The surface this nanobody covers is mostly helical, with acidic side chains lying alongside tyrosines, a leucine and an arginine. It belongs to a chemoreceptor zinc-binding domain-containing protein from Adhaeribacter, and our sequence may be a single domain of that protein.

The target: MEFLNHQLKLAVTKHFLFKSKVKSFVYGVDTPLEPILDHRQCNFGIWIKDFGFPLYGHIPAMQELGKVHEEIHDYATYLVNLKKANKDEEAITGLVGLEERADHIIRLLQVIQAKLTA

The starting nanobody: QVQLAETGGGLVQPGGARTLSCAASESLSLSFKLGWYRQAPGKPRELVAEIDGSGSTKYGDSLKGRFTISRDNAANTVNLQMNNLAPEDTALYYCNARDIRGIPPTNYWGQGTQVTVSS

Numbering runs sequentially along each chain, without an antibody scheme. The structures and binding outcomes we discuss all come from computation, not experiment.

At the start, the binder's CDR1 rests L30 and S31 on target Y78, while binder K33 forms a salt bridge with target D74. CDR2 only grazes the surface. CDR3 lies across target E71, D74, Y75 and Y78, and its backbone hydrogen-bonds to target R101. Mutations are always in the binder, and each variant is compared with the best design so far, the parent sequence.

We begin with L30->V and R101->K. L30 sits against target Y78, N81 and L82, and the binder's own R101 lies on Y78. Predicted affinity is lower. Lysine keeps the arginine's contacts, whereas valine no longer reaches L82. The shorter side chain may be the cost, but the two mutations cannot be separated.

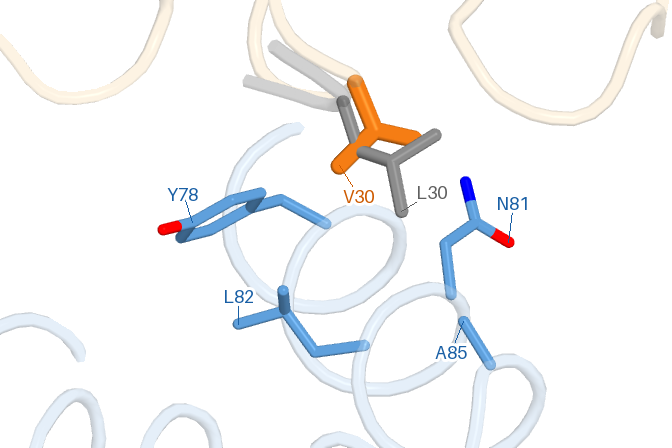
L30->V beside target Y78, N81, L82 and A85, with the old side chain gray, the new one orange and target residues blue. Throughout, dashed lines are the polar contacts of just the one model drawn; a bond that most other predictions lack is treated as absent in the text.

Next come L30->I, G53->S and S54->Y, changing the leucine on Y78 and two CDR2 residues that brush target N81. The result is a much lower predicted affinity, with no reliable model of the complex. Added bulk in CDR2 could be responsible, though any of the three might contribute.

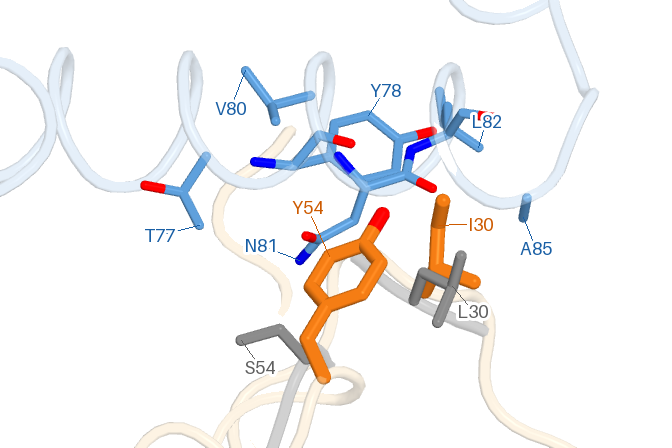
L30->I and S54->Y overlaid on the parent's pose, near target T77, Y78, N81 and L82.

S54->G removes the side chain from a CDR2 position that scarcely meets target N81. Predicted affinity is higher, and this becomes the parent sequence. Glycine makes the same faint contact, so no new interaction explains the gain. It may let the loop turn in a way that is awkward for other residues.

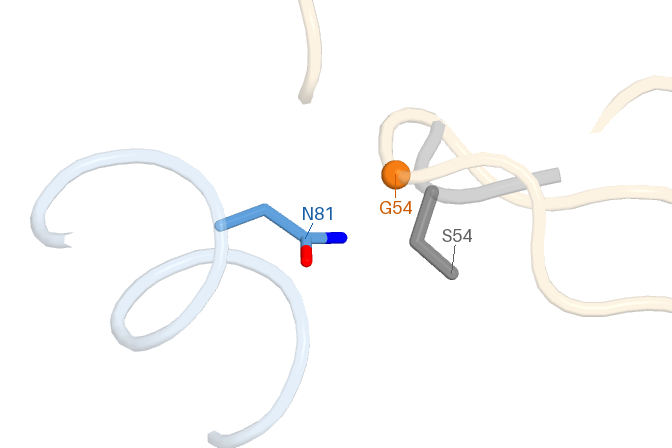
S54->G next to target N81.

Now G53->S and G54->Y give side chains to both glycines at the edge of target N81. Predicted affinity drops far lower, and the binder finds no dependable placement. This pair fails without any change at position 30, suggesting that the turn needs room or flexibility.

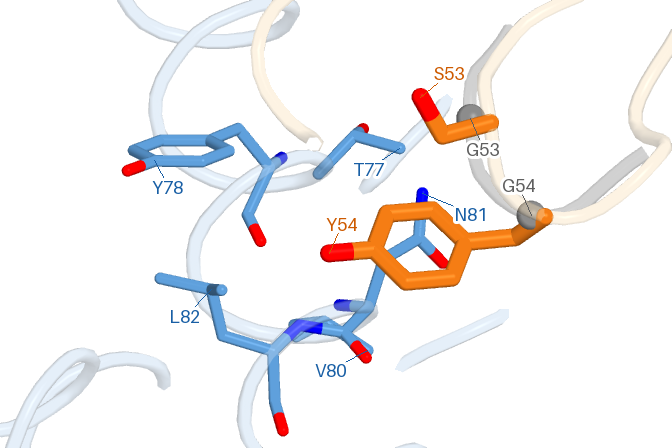
G53->S and G54->Y superimposed on the parent's pose, near target T77, V80 and N81.

L30->I, on its own, reshapes a side chain that in this parent touches target Y78 and L82. Predicted affinity is essentially unchanged, so we keep leucine. Isoleucine holds both contacts and adds N81. The patch seems to accept either of these equally sized hydrophobic residues.

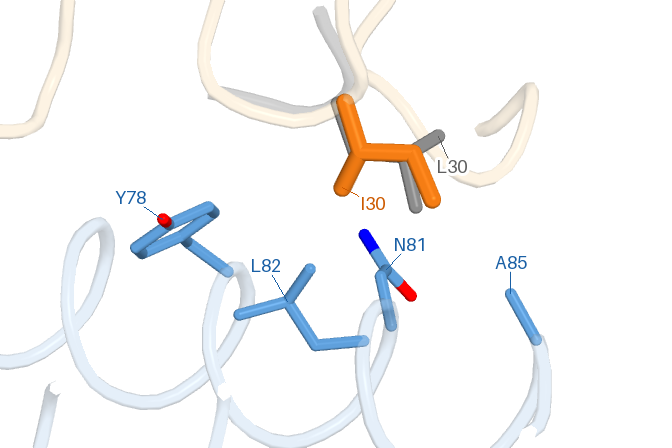
L30->I among target Y78, N81, L82 and A85.

One position along, S31->V replaces a small polar residue lying on target Y78. Here predicted affinity is lower. Valine still touches the ring, but binder R101 loses it, and binder E50 comes near the similarly charged target E70. A branched side chain may disturb how CDR1 and CDR3 share that tyrosine.

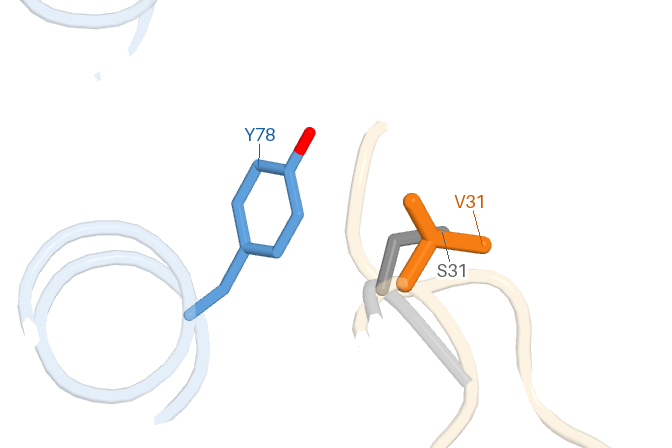
S31->V against target Y78.

Another variant combines K33->T, G54->D and I103->A. K33 pairs with target D74, G54 skims N81, and I103 in CDR3 leans on target R101. Predicted affinity is far lower, and no convincing complex emerges. Losing a salt bridge, trimming a hydrophobic contact and restricting the turn are all plausible causes.

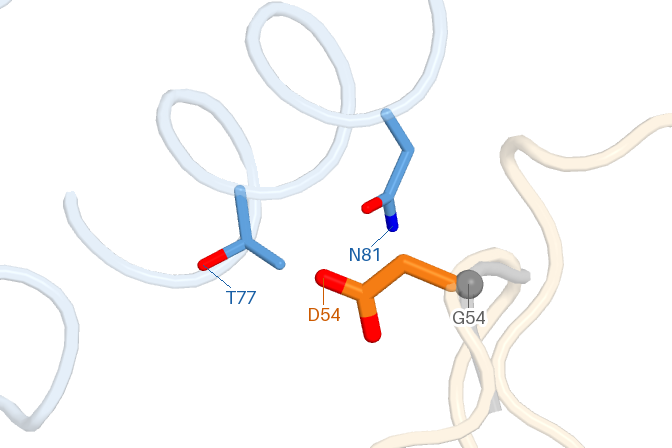
G54->D placed on the parent's pose, beside target T77 and N81.

Consider L30->F with D52->N. The leucine contacts target Y78 and L82, while D52 in CDR2 only just reaches T77 and N81. The pair gives lower predicted affinity. Phenylalanine shifts to N81 and A85, and N52 hydrogen-bonds to target D74. Binder K58 gains a salt bridge with target E70, which binder E50 also approaches. The rigid ring may fit poorly, but these mixed changes don't settle the cause.

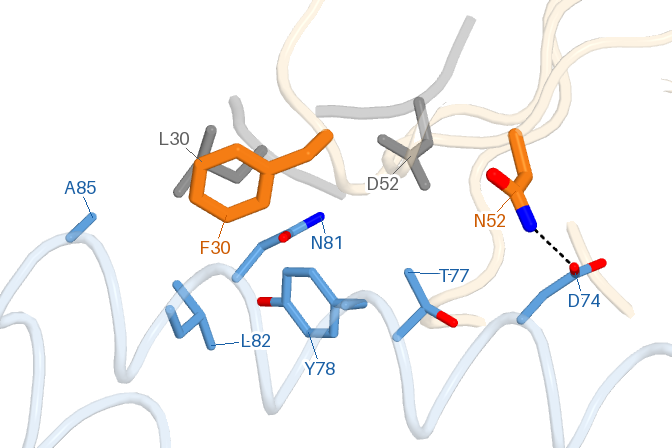
L30->F and D52->N with target D74, T77, Y78, N81, L82 and A85.

D52->S and R98->Y change that same lightly engaged aspartate and a CDR3 arginine that forms a salt bridge with target D74. Predicted affinity ends up much lower. S52 grazes N81, and Y98 hardly meets E71 and D74. Exchanging a positive charge for a neutral ring beside these acids is a likely cost, although the serine may share the blame.

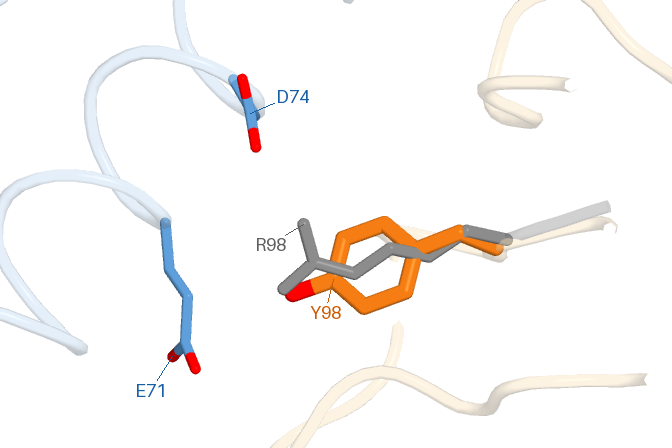
R98->Y near target E71 and D74.

With L30->N and G54->V, we alter the leucine on target Y78 and L82 and the glycine by N81. This variant has far lower predicted affinity and no trustworthy binding arrangement. A polar amide probably suits the hydrophobic patch poorly, and valine may strain the turn.

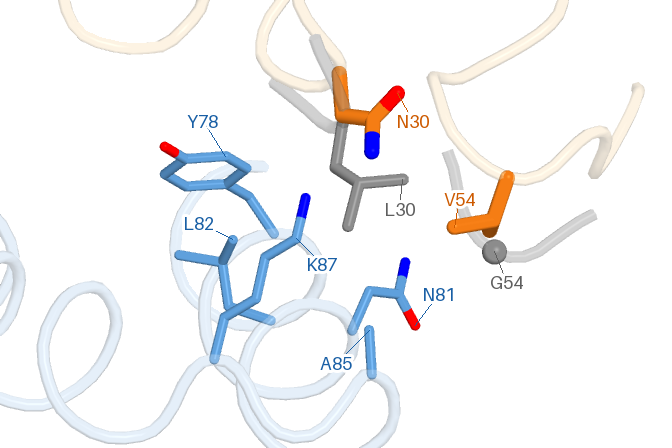
L30->N and G54->V with target Y78, N81, L82, A85 and K87.

S56->V changes a CDR2 residue that has no consistent contact with the target. Predicted affinity comes out lower. Valine finds no steady partner either, though binder I103 now touches target E100. The contacts leave this unexplained, but an exposed hydrophobic group would have little to offer.

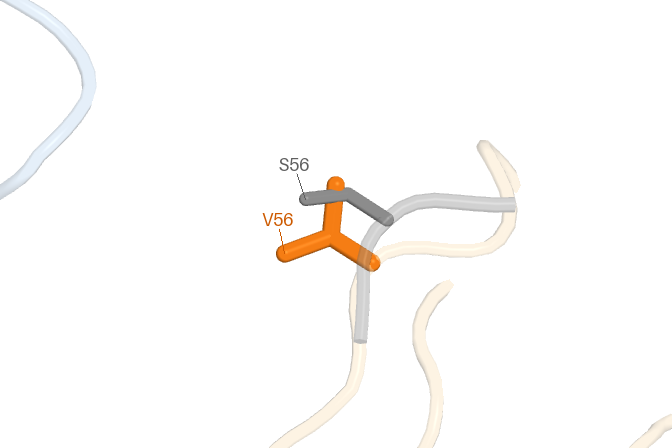
S56->V, with no target residue close enough to be shown.

In CDR3 we try R98->L, I100->G and P105->W. R98 pairs with target D74, I100 nestles against D74, Y75 and Y78, and P105 rests on E71. Predicted affinity falls a long way, and the model cannot place the binder with confidence. Charge, packing and probably loop shape all change at once, so no single cause stands out.

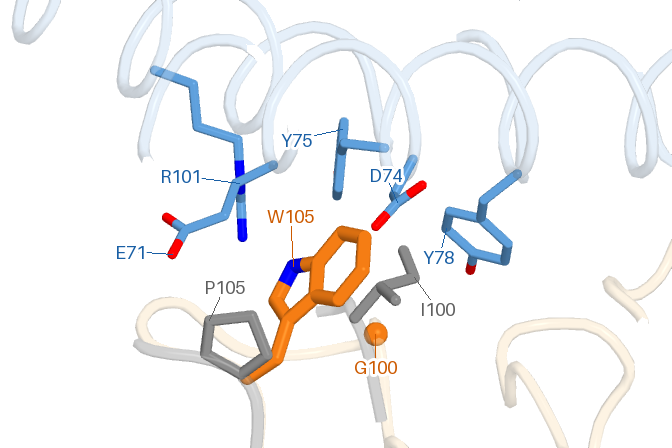
I100->G and P105->W overlaid on the parent's pose, with target E71, D74, Y75, Y78 and R101.

S31->I and R101->Y replace two binder residues that flank target Y78. Predicted affinity is much lower, with no settled pose. Crowding around the tyrosine is a reasonable guess, consistent with valine at 31, though the mutation at 101 may matter too.

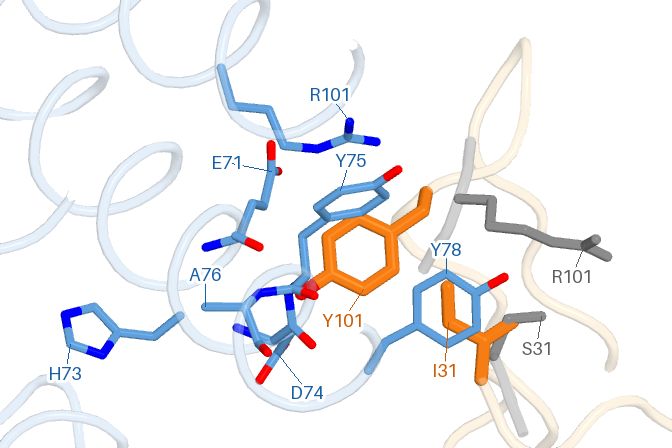
S31->I and R101->Y set on the parent's pose, near target D74, Y75, Y78 and R101.

G54->T changes only the glycine that skirts target N81. Predicted affinity is far lower, and the complex is no longer reliably modelled. So this position alone can undo the interface. With glycine preferred to serine, and every variant carrying something larger faring badly, a tight or conformationally demanding turn is the likely explanation.

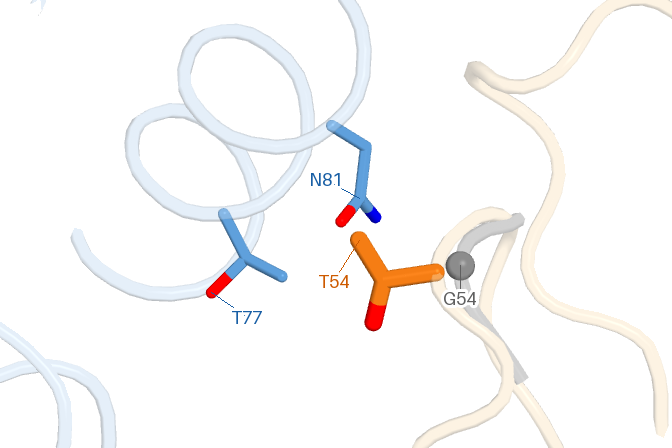
G54->T superimposed on the parent's pose, by target T77 and N81.

Now take L30->M and I100->V, at the leucine on target Y78 and L82 and the isoleucine on D74, Y75 and Y78. Together they give higher predicted affinity, and both enter the parent sequence. Methionine leaves its old partners for N81, A85 and K87, while valine keeps the same contacts, including the backbone hydrogen bond to target R101. Flexible reach at 30 or a neater fit at 100 could account for the gain.

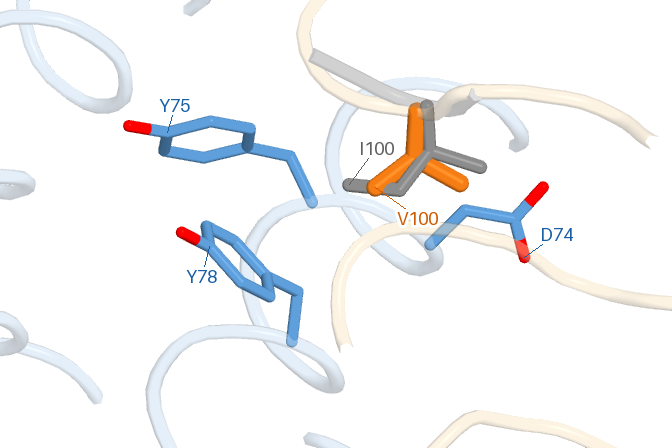
I100->V against target D74, Y75 and Y78.

From there we make M30->I, D52->N and S56->V. M30 lies on target N81, A85 and K87, D52 has had only glancing contact with T77 and N81, and S56 has no steady partner. Predicted affinity is higher, so all three are carried forward. I30 returns to Y78 and L82, and its backbone hydrogen-bonds to N81. N52 bonds to the backbone of target L37, and V56 settles on L37 and D38. The backbones of binder G53 and T57 gain hydrogen bonds to target N81 and R40, respectively. Against this, binder R98 loses its salt bridge with D74, and E50 sits near target E70.

None of these substitutions helped in its earlier setting. They appear to work here as a combination that brings CDR2 onto the target, giving valine a hydrophobic partner it previously lacked.

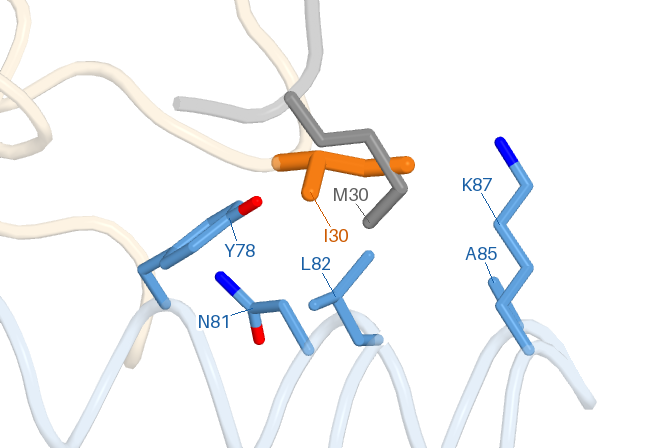
M30->I with target Y78, N81, L82, A85 and K87.

Then come V56->S, T57->P and R101->S. V56 covers target L37 and D38, the T57 backbone bonds to R40, and binder R101 lies on Y78. Predicted affinity is lower. Positions 56 and 57 lose their contacts, and N52 lets go of L37. I30 trades its hydrogen bond to N81 for packing, and binder R98 pairs with target E71. Since S101 keeps the arginine's contacts, the release of CDR2 is the likelier cause.

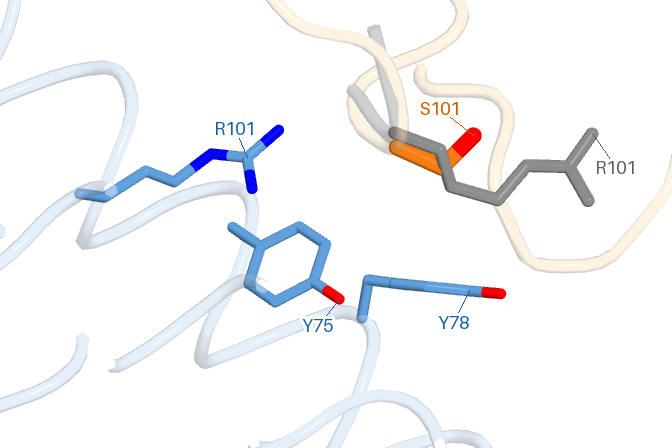
R101->S near target Y75, Y78 and R101.

The best design overall therefore carries L30->I, D52->N, S54->G, S56->V and I100->V. Its interface is modelled with confidence, and its predicted affinity is far higher than at the start.

Its sequence: QVQLAETGGGLVQPGGARTLSCAASESLSISFKLGWYRQAPGKPRELVAEINGGGVTKYGDSLKGRFTISRDNAANTVNLQMNNLAPEDTALYYCNARDVRGIPPTNYWGQGTQVTVSS

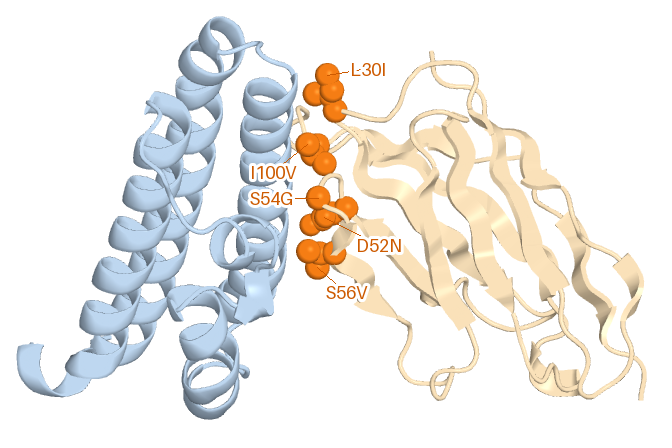
The final complex, with the target pale blue, the binder pale orange and side chains that differ from the start as orange spheres.

So what does this target want? The predictions favor a binder gathered around target Y78, with a medium-sized aliphatic residue at 30, a small serine at 31, and valine or isoleucine at 100. They favor positive charge facing target E70 and D74, supplied here by K33 and K58. In CDR3, the backbone of residues 100 to 102 holds target R101, with I103 against it and P105 on target E71. In CDR2, they favor glycines at 53 and, most clearly, 54, with N52, V56 and T57 together engaging target L37, D38 and R40.

The predictions argue against larger residues at 54, branched ones at 31, and a hydrophobic side chain at 56 with nothing to rest on. Polar or aromatic residues at 30, proline at 57 and removal of the charge at 33 or 98 also look unfavorable, though those were tested only alongside other mutations.